# Designing a minibinder against a Campylobacter DUF2018 protein

The starting design is an 82-residue minibinder that lays three helices and their loops against a putative DUF2018 domain protein from Campylobacter mucosalis.

Target sequence: MDIFNSTPREKFYEILQNANRNLVADEIDVILQKFIAMSMILEQTNPNLQSFINENLDQIYSSLDDMYLHISGEILSKNE

Starting binder: GSQNIKVSKREREQYRKLVVGIEAMKTGDFESKGMTKEDLKDLIDIYKNLKVEDPERYAKHRERKIRILKKGLKKLEEKEAQ

Backbone model:
């Protein structure tokens, strides 16, 4: 088996369902903490986040695969 | 305890390289992250062959990632040649 047997999204949700529950929760908490930190920084610049999302949807959807790969790799490196 | 995750040794190694590589691509500085020429060649192969849900939509992103990786590889090859 190798990384080409499924999409990054498919493997990510398989890992979320089947990895150690506390490990998964910890990794999700890290993501949420980073999101909050980035939001606090952005609030200082009067951002129009929804407009940016709408203008960049294809790039955002494509970039999600990198997030799926990265988070999956973090969980796998720590899963015993 | 342990969960029922079916991940081969090869697949785990591919993910390990991706974690470091994805961070390194943000700045283009692969050497500071300890990545080798072989690591970059492996990452290029991964992005070239990655199974995605919408290949047409992904094509520009795939091309950009490969371009960043090839630029990093060229830098490491030039440094070895000195």
């Amino acid at each position: 088996m190798d990384i080409f047997n499924s999409t990054p999204r498919e493997k990510f949700y398989e890992i979320l369902q089947n990895a150690n529950r506390n490990l998964v929760a910890d990794e999700i908490d890290v993501i949420l903490q980073k999101f909050i930190a980035m939001s606090m920084i952005l609030e200082q610049t009067n951002p129009n986040l929804q407009s940016f999302i709408n203008e960049n949807l294809d790039q955002i959807y494509s970039s999600l695969d990198d997030m799926y790969l990265h988070i999956s790799g973090e969980i796998l490196s720590k899963n015993e | 305890g342990s969960q029922n995750i079916k991940v081969s040794k090869r697949e785990r190694e591919q993910y390990r390289k991706l974690v470091v590589g994805i961070e390194a691509m943000k700045t283009g500085d692969f050497e500071s992250k300890g990545m080798t020429k072989e690591d970059l060649k492996d990452l290029i192969d991964i992005y070239k062959n990655l199974k995605v849900e919408d290949p047409e939509r992904y094509a520009k992103h795939r091309e950009r990632k490969i371009r960043i990786l090839k630029k990093g590889l060229k830098k490491l090859e030039e440094k070895e040649a000195q």

The binder's first helix runs from the target's N-terminus, around I3, to its helical face at L69 and H70. Y47 on the second helix and H61 on the third both hydrogen-bond to the target's D66. All structures and outcomes here are computed predictions, plausible but untested by experiment.

## Round 1

Could you say whether L18H is a favourable change for binding? No, it is predicted to be unfavourable. The leucine, on the first helix, packs against the target's L69. Histidine keeps that contact and also reaches D66, but a polar ring is probably a poorer partner for L69. The starting design remains the current lead.

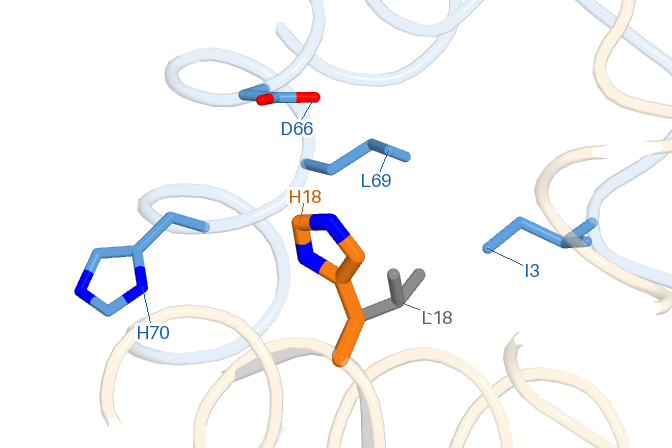
L18H beside the target's I3, D66, L69 and H70, with the old side chain gray, the new one orange and target residues blue. Each close-up shows one of several predicted models, with close polar atoms joined by dashes; some don't hold up in repeat predictions, and the text doesn't count them.

## Round 2

What does Q14M do to affinity for the target? It lowers the predicted affinity. This first-helix glutamine both touches the target's I3 and hydrogen-bonds to its backbone. Methionine keeps the packing but cannot donate that bond, which likely explains the loss.

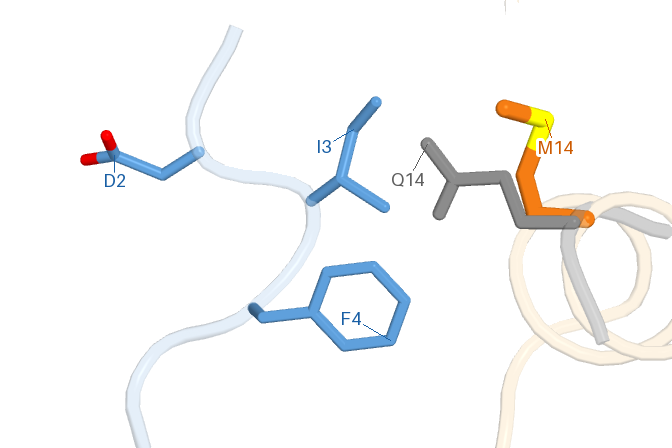
Q14M near the target's D2, I3 and F4.

## Round 3

Does R12I+L50M+V52N leave binding intact? No, modelled binding suffers. In the loop after the second helix, M50 adds contact with the target's L69, and N52 hydrogen-bonds to its D65. But I12 gives up arginine's bond to the target's L76 backbone, and the binder's Q14 and R57 lose hydrogen bonds too. The losses seem to outweigh the gains.

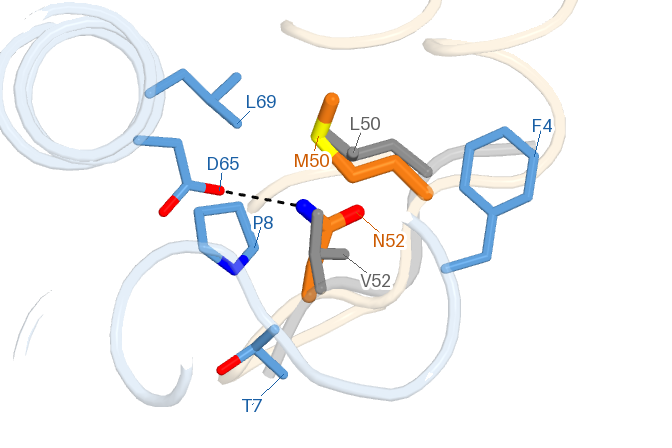
L50M+V52N among the target's F4, T7, P8, D65 and L69.

## Round 4

Would you call E11F+L18A+I22T favourable? No, it is predicted to be strongly unfavourable. F11 trades a salt bridge with the target's K11 for broad packing around the target's N-terminus and L76. Further along the first helix, the smaller A18 and T22 lose hold of the target's L69, D66 and H70. Added bulk at one spot apparently cannot make up for these losses.

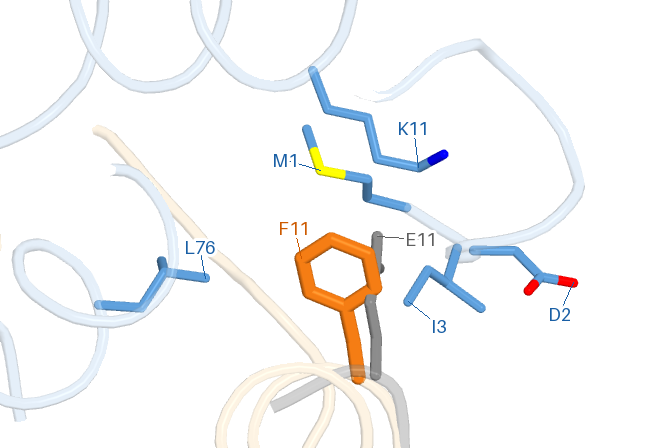
E11F with the target's M1, D2, I3, K11 and L76.

## Round 5

What does I46T+Y47L+E53N do to affinity? Predicted affinity falls sharply. T46 shifts from the target's I3 to F4, L47 lacks the hydroxyl that bonded to the target's D66, and N53 keeps the target's T7 but loses R9. The binder's N-terminal loop gains hydrogen bonds while its E11 and R12 lose their polar contacts, so the blame is hard to place.

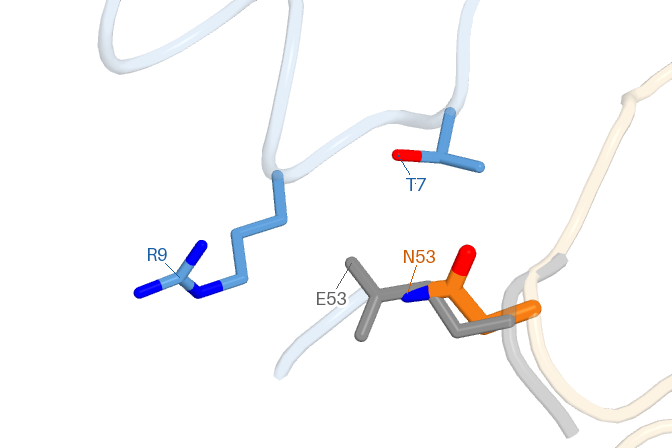
E53N near the target's T7 and R9.

## Round 6

Does N4Q+I22R+E53Q leave binding intact? No, it impairs predicted binding. Position 4 only grazes the target either way, and Q53 loosens its hold on the target's T7 and R9. R22 keeps the target's H70 but, despite its positive charge, forms no salt bridge with D66. The binder's Y47 and H61 both lose their bonds to that aspartate, a plausible cost.

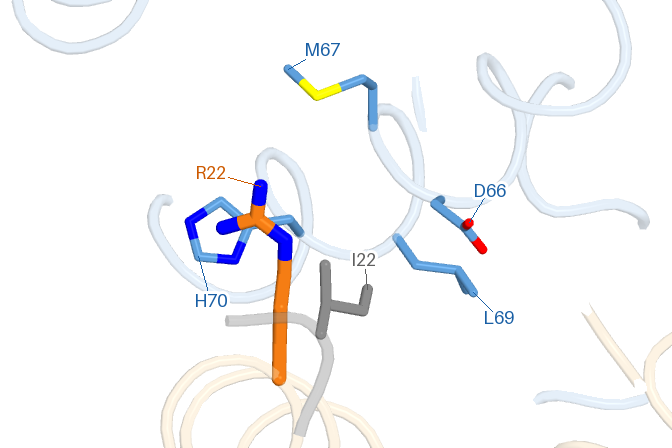
I22R beside the target's D66, M67, L69 and H70.

## Round 7

Could you say whether I46P is favourable? Yes, it is predicted to be favourable and becomes the current lead. This second-helix position moves from the target's I3 to F4, whose aromatic ring suits proline's compact one. The binder's Q3 and N4 gain hydrogen bonds to the target's N20 and N18, while E11 loses its salt bridge.

The binder seems to settle differently. Similar shifts accompanied T46 in round 5, though, so they alone do not guarantee a gain.

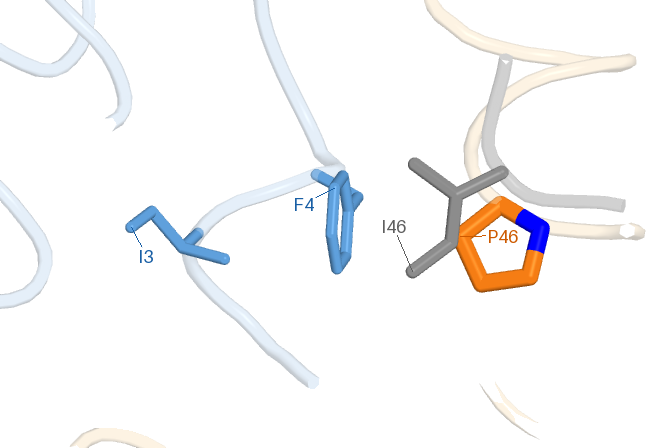
I46P next to the target's I3 and F4.

## Round 8

What does S2E+I22M+Y58F do to affinity? It raises predicted affinity, and all three edits join P46 in the current lead. E2 only brushes the target's R21, while flexible M22 extends its packing from the target's L69 and H70 to D66. On the third helix, F58 still rests on the target's S62 and D65 but drops a hydrogen bond to D66, which the binder's Y47 now bonds instead. No single edit can take the credit.

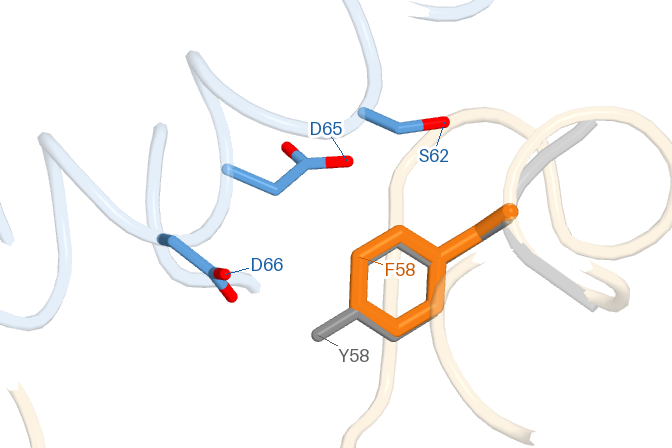
Y58F with the target's S62, D65 and D66.

## Round 9

Does L18G leave binding intact? No, computed binding weakens. In the current lead, L18 nestles against the target's M1, I3 and F4. Glycine loses all of this and tends to destabilize helices, and the binder's Y15 and P46 lose contacts with the same patch. Together with round 1, this suggests a need for a substantial nonpolar side chain.

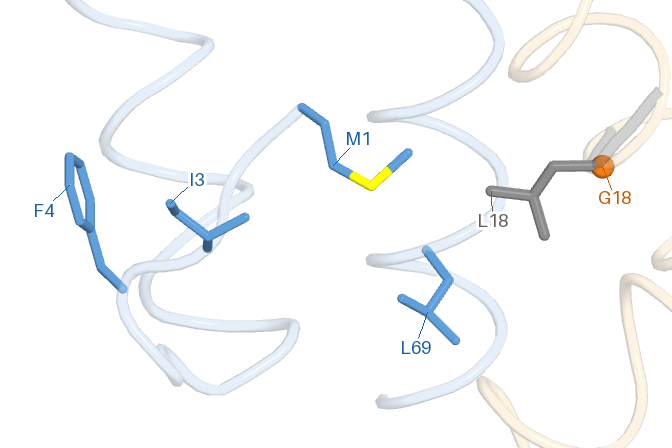
L18G among the target's M1, I3, F4 and L69.

## Round 10

Is P46L a favourable change? No, the prediction is strongly unfavourable. Leucine leaves the target's F4 for I3, where the original isoleucine sat. The binder's L18 loses both of those residues, and V7 loses a backbone bond to the target's N79. A larger side chain here probably disrupts the fit that proline allows.

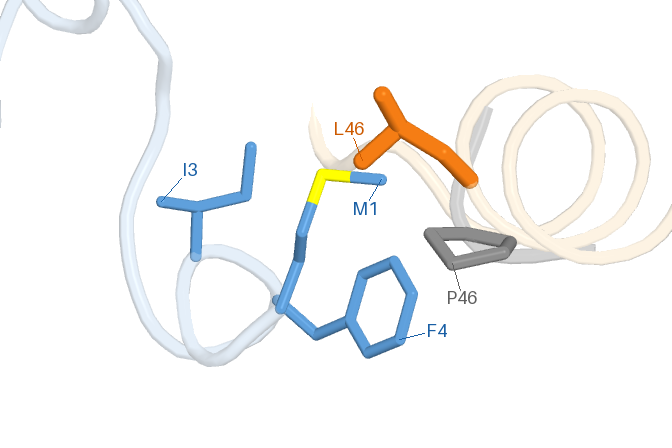
P46L near the target's M1, I3 and F4.

## Round 11

What does F58V do to affinity? It lowers the expected affinity. Valine touches the target's Y61 and S62 but no longer D65, and the binder's V52 and E53 let go of the target's D65 and T7. The large ring may help support that neighbouring loop.

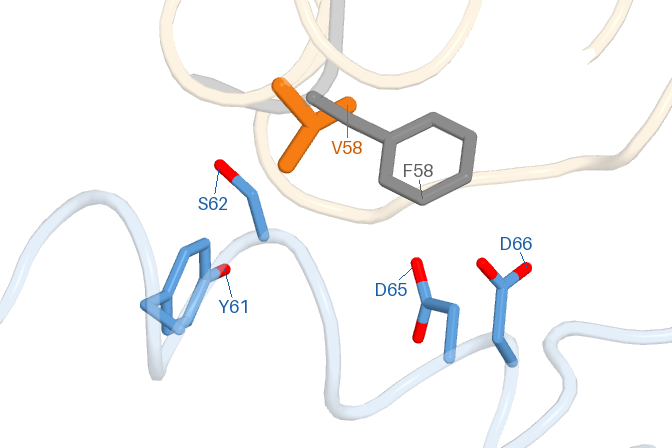
F58V beside the target's Y61, S62, D65 and D66.

## Round 12

Does R12H leave binding intact? No, it is predicted to impair it. Arginine now lies along the target's C-terminal S77, K78 and E80. Histidine exchanges K78 for N79 and bonds to its backbone, but the binder's V7 loses its own bond there. Arginine's reach and positive charge may better suit this acidic chain end.

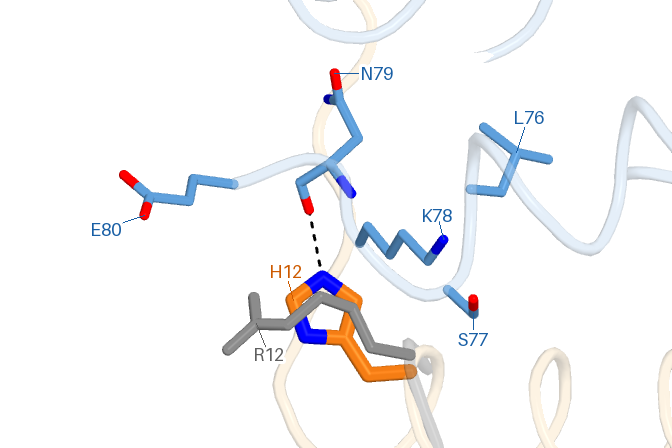
R12H with the target's L76, S77, K78, N79 and E80.

## Round 13

Would you call Q3H+N4Y+H61F favourable? No, the modelled effect is unfavourable. All three new rings touch the target, but the hydrogen bonds of the residues they replace vanish: Q3 to the target's N20, N4 to its N18, and H61 to its D66. Packing alone seems a poor substitute at these polar sites.

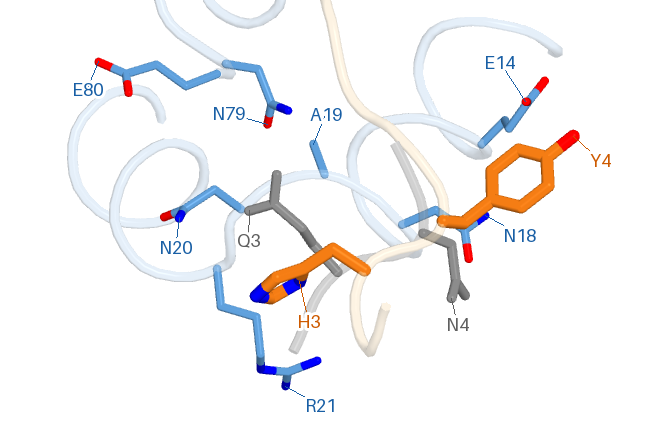
Q3H+N4Y near the target's N18, A19, N20 and R21.

## Round 14

What does R12E+Y47I+L50H do to affinity? Predicted affinity drops steeply, and no reliable bound arrangement emerges, so we can reason only from the old contacts. E12 would bring negative charge near the target's E80, and I47 could not bond to its D66. H50 would put a polar ring where leucine meets the target's nonpolar F4, P8 and L69.

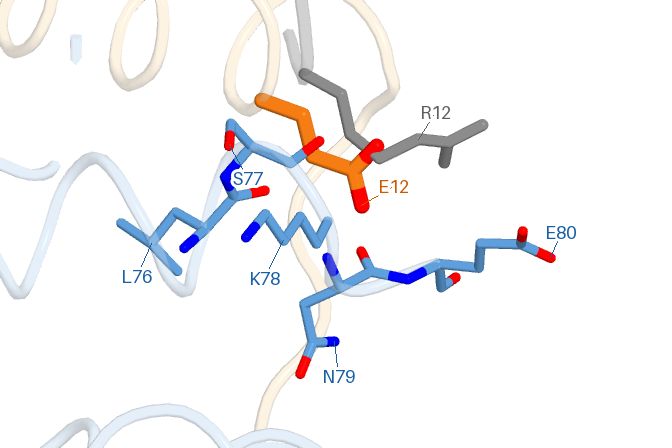
R12E laid onto the current lead's pose, near the target's S77, K78 and E80.

## Round 15

Does K51L leave binding intact? Yes, predicted binding is essentially untouched, and the current lead keeps its lysine. Leucine retains the target's T7 and adds S6, while nearby binder loop residues shed some contacts. The charge here appears to matter little.

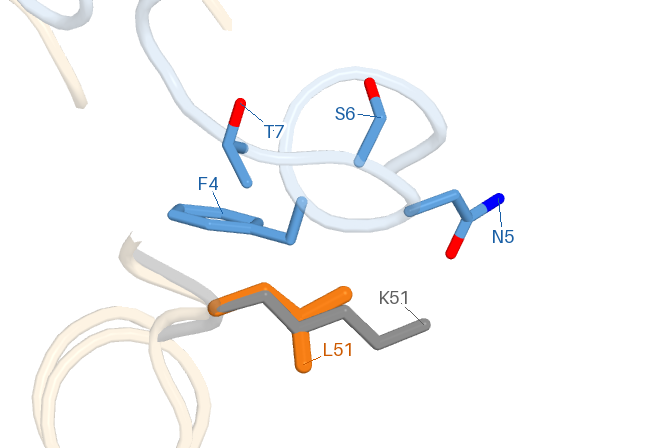
K51L beside the target's F4, N5, S6 and T7.

## Round 16

Could you say whether K6F+R12L+Y47F is favourable? No, it is predicted to be very unfavourable, and the complex cannot be modelled with confidence. K6 only skims the target's N79 and E80 in the current lead. L12 removes a positive charge near that E80, and F47 removes the hydroxyl that bonds to the target's D66. Either could matter, but their effects cannot be separated here.

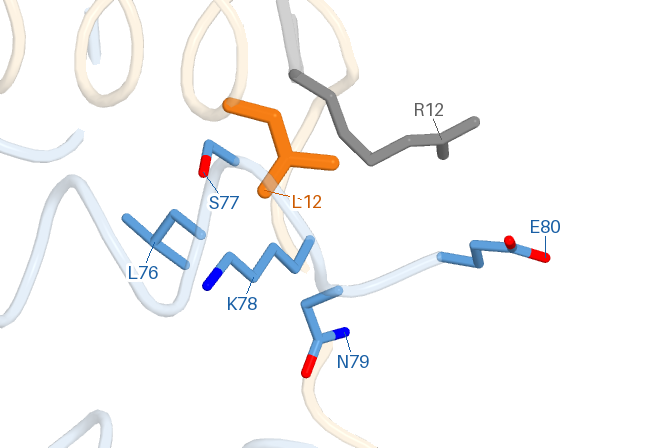
R12L laid onto the current lead's pose, near the target's S77, K78 and E80.

## What this target wants from a binder

The best design overall carries S2E+I22M+I46P+Y58F. It is predicted to bind far better than the start, with a confidently modelled interface.

Final binder: GEQNIKVSKREREQYRKLVVGMEAMKTGDFESKGMTKEDLKDLIDPYKNLKVEDPERFAKHRERKIRILKKGLKKLEEKEAQ

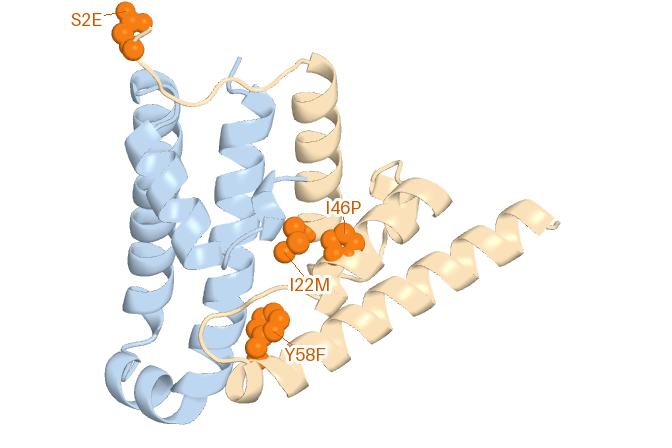
The final complex, with the target pale blue, the binder pale orange and the side chains that differ from the start as orange spheres.

The predictions favour a nonpolar core against the target's M1, I3, F4 and L69, supplied by the binder's Y15, L18, M22, P46 and L50. The clearest evidence is for leucine at 18 and compact proline at 46. On the third helix, position 58 does better with an aromatic ring than with valine.

Around that core, they favour polar partners: the binder's Y47 and H61 for the target's D66, Q3 and N4 for its N20 and N18, and R12 along its C-terminus. Of these, only R12 is changed in isolation, although every variant lacking Y47 fares far worse. Position 51 tolerates lysine or leucine.

The changes to avoid, on these predictions, are shrinking the core or making it polar, putting leucine at 46, replacing R12, and trading hydrogen bonds for packing alone, as with Q14M.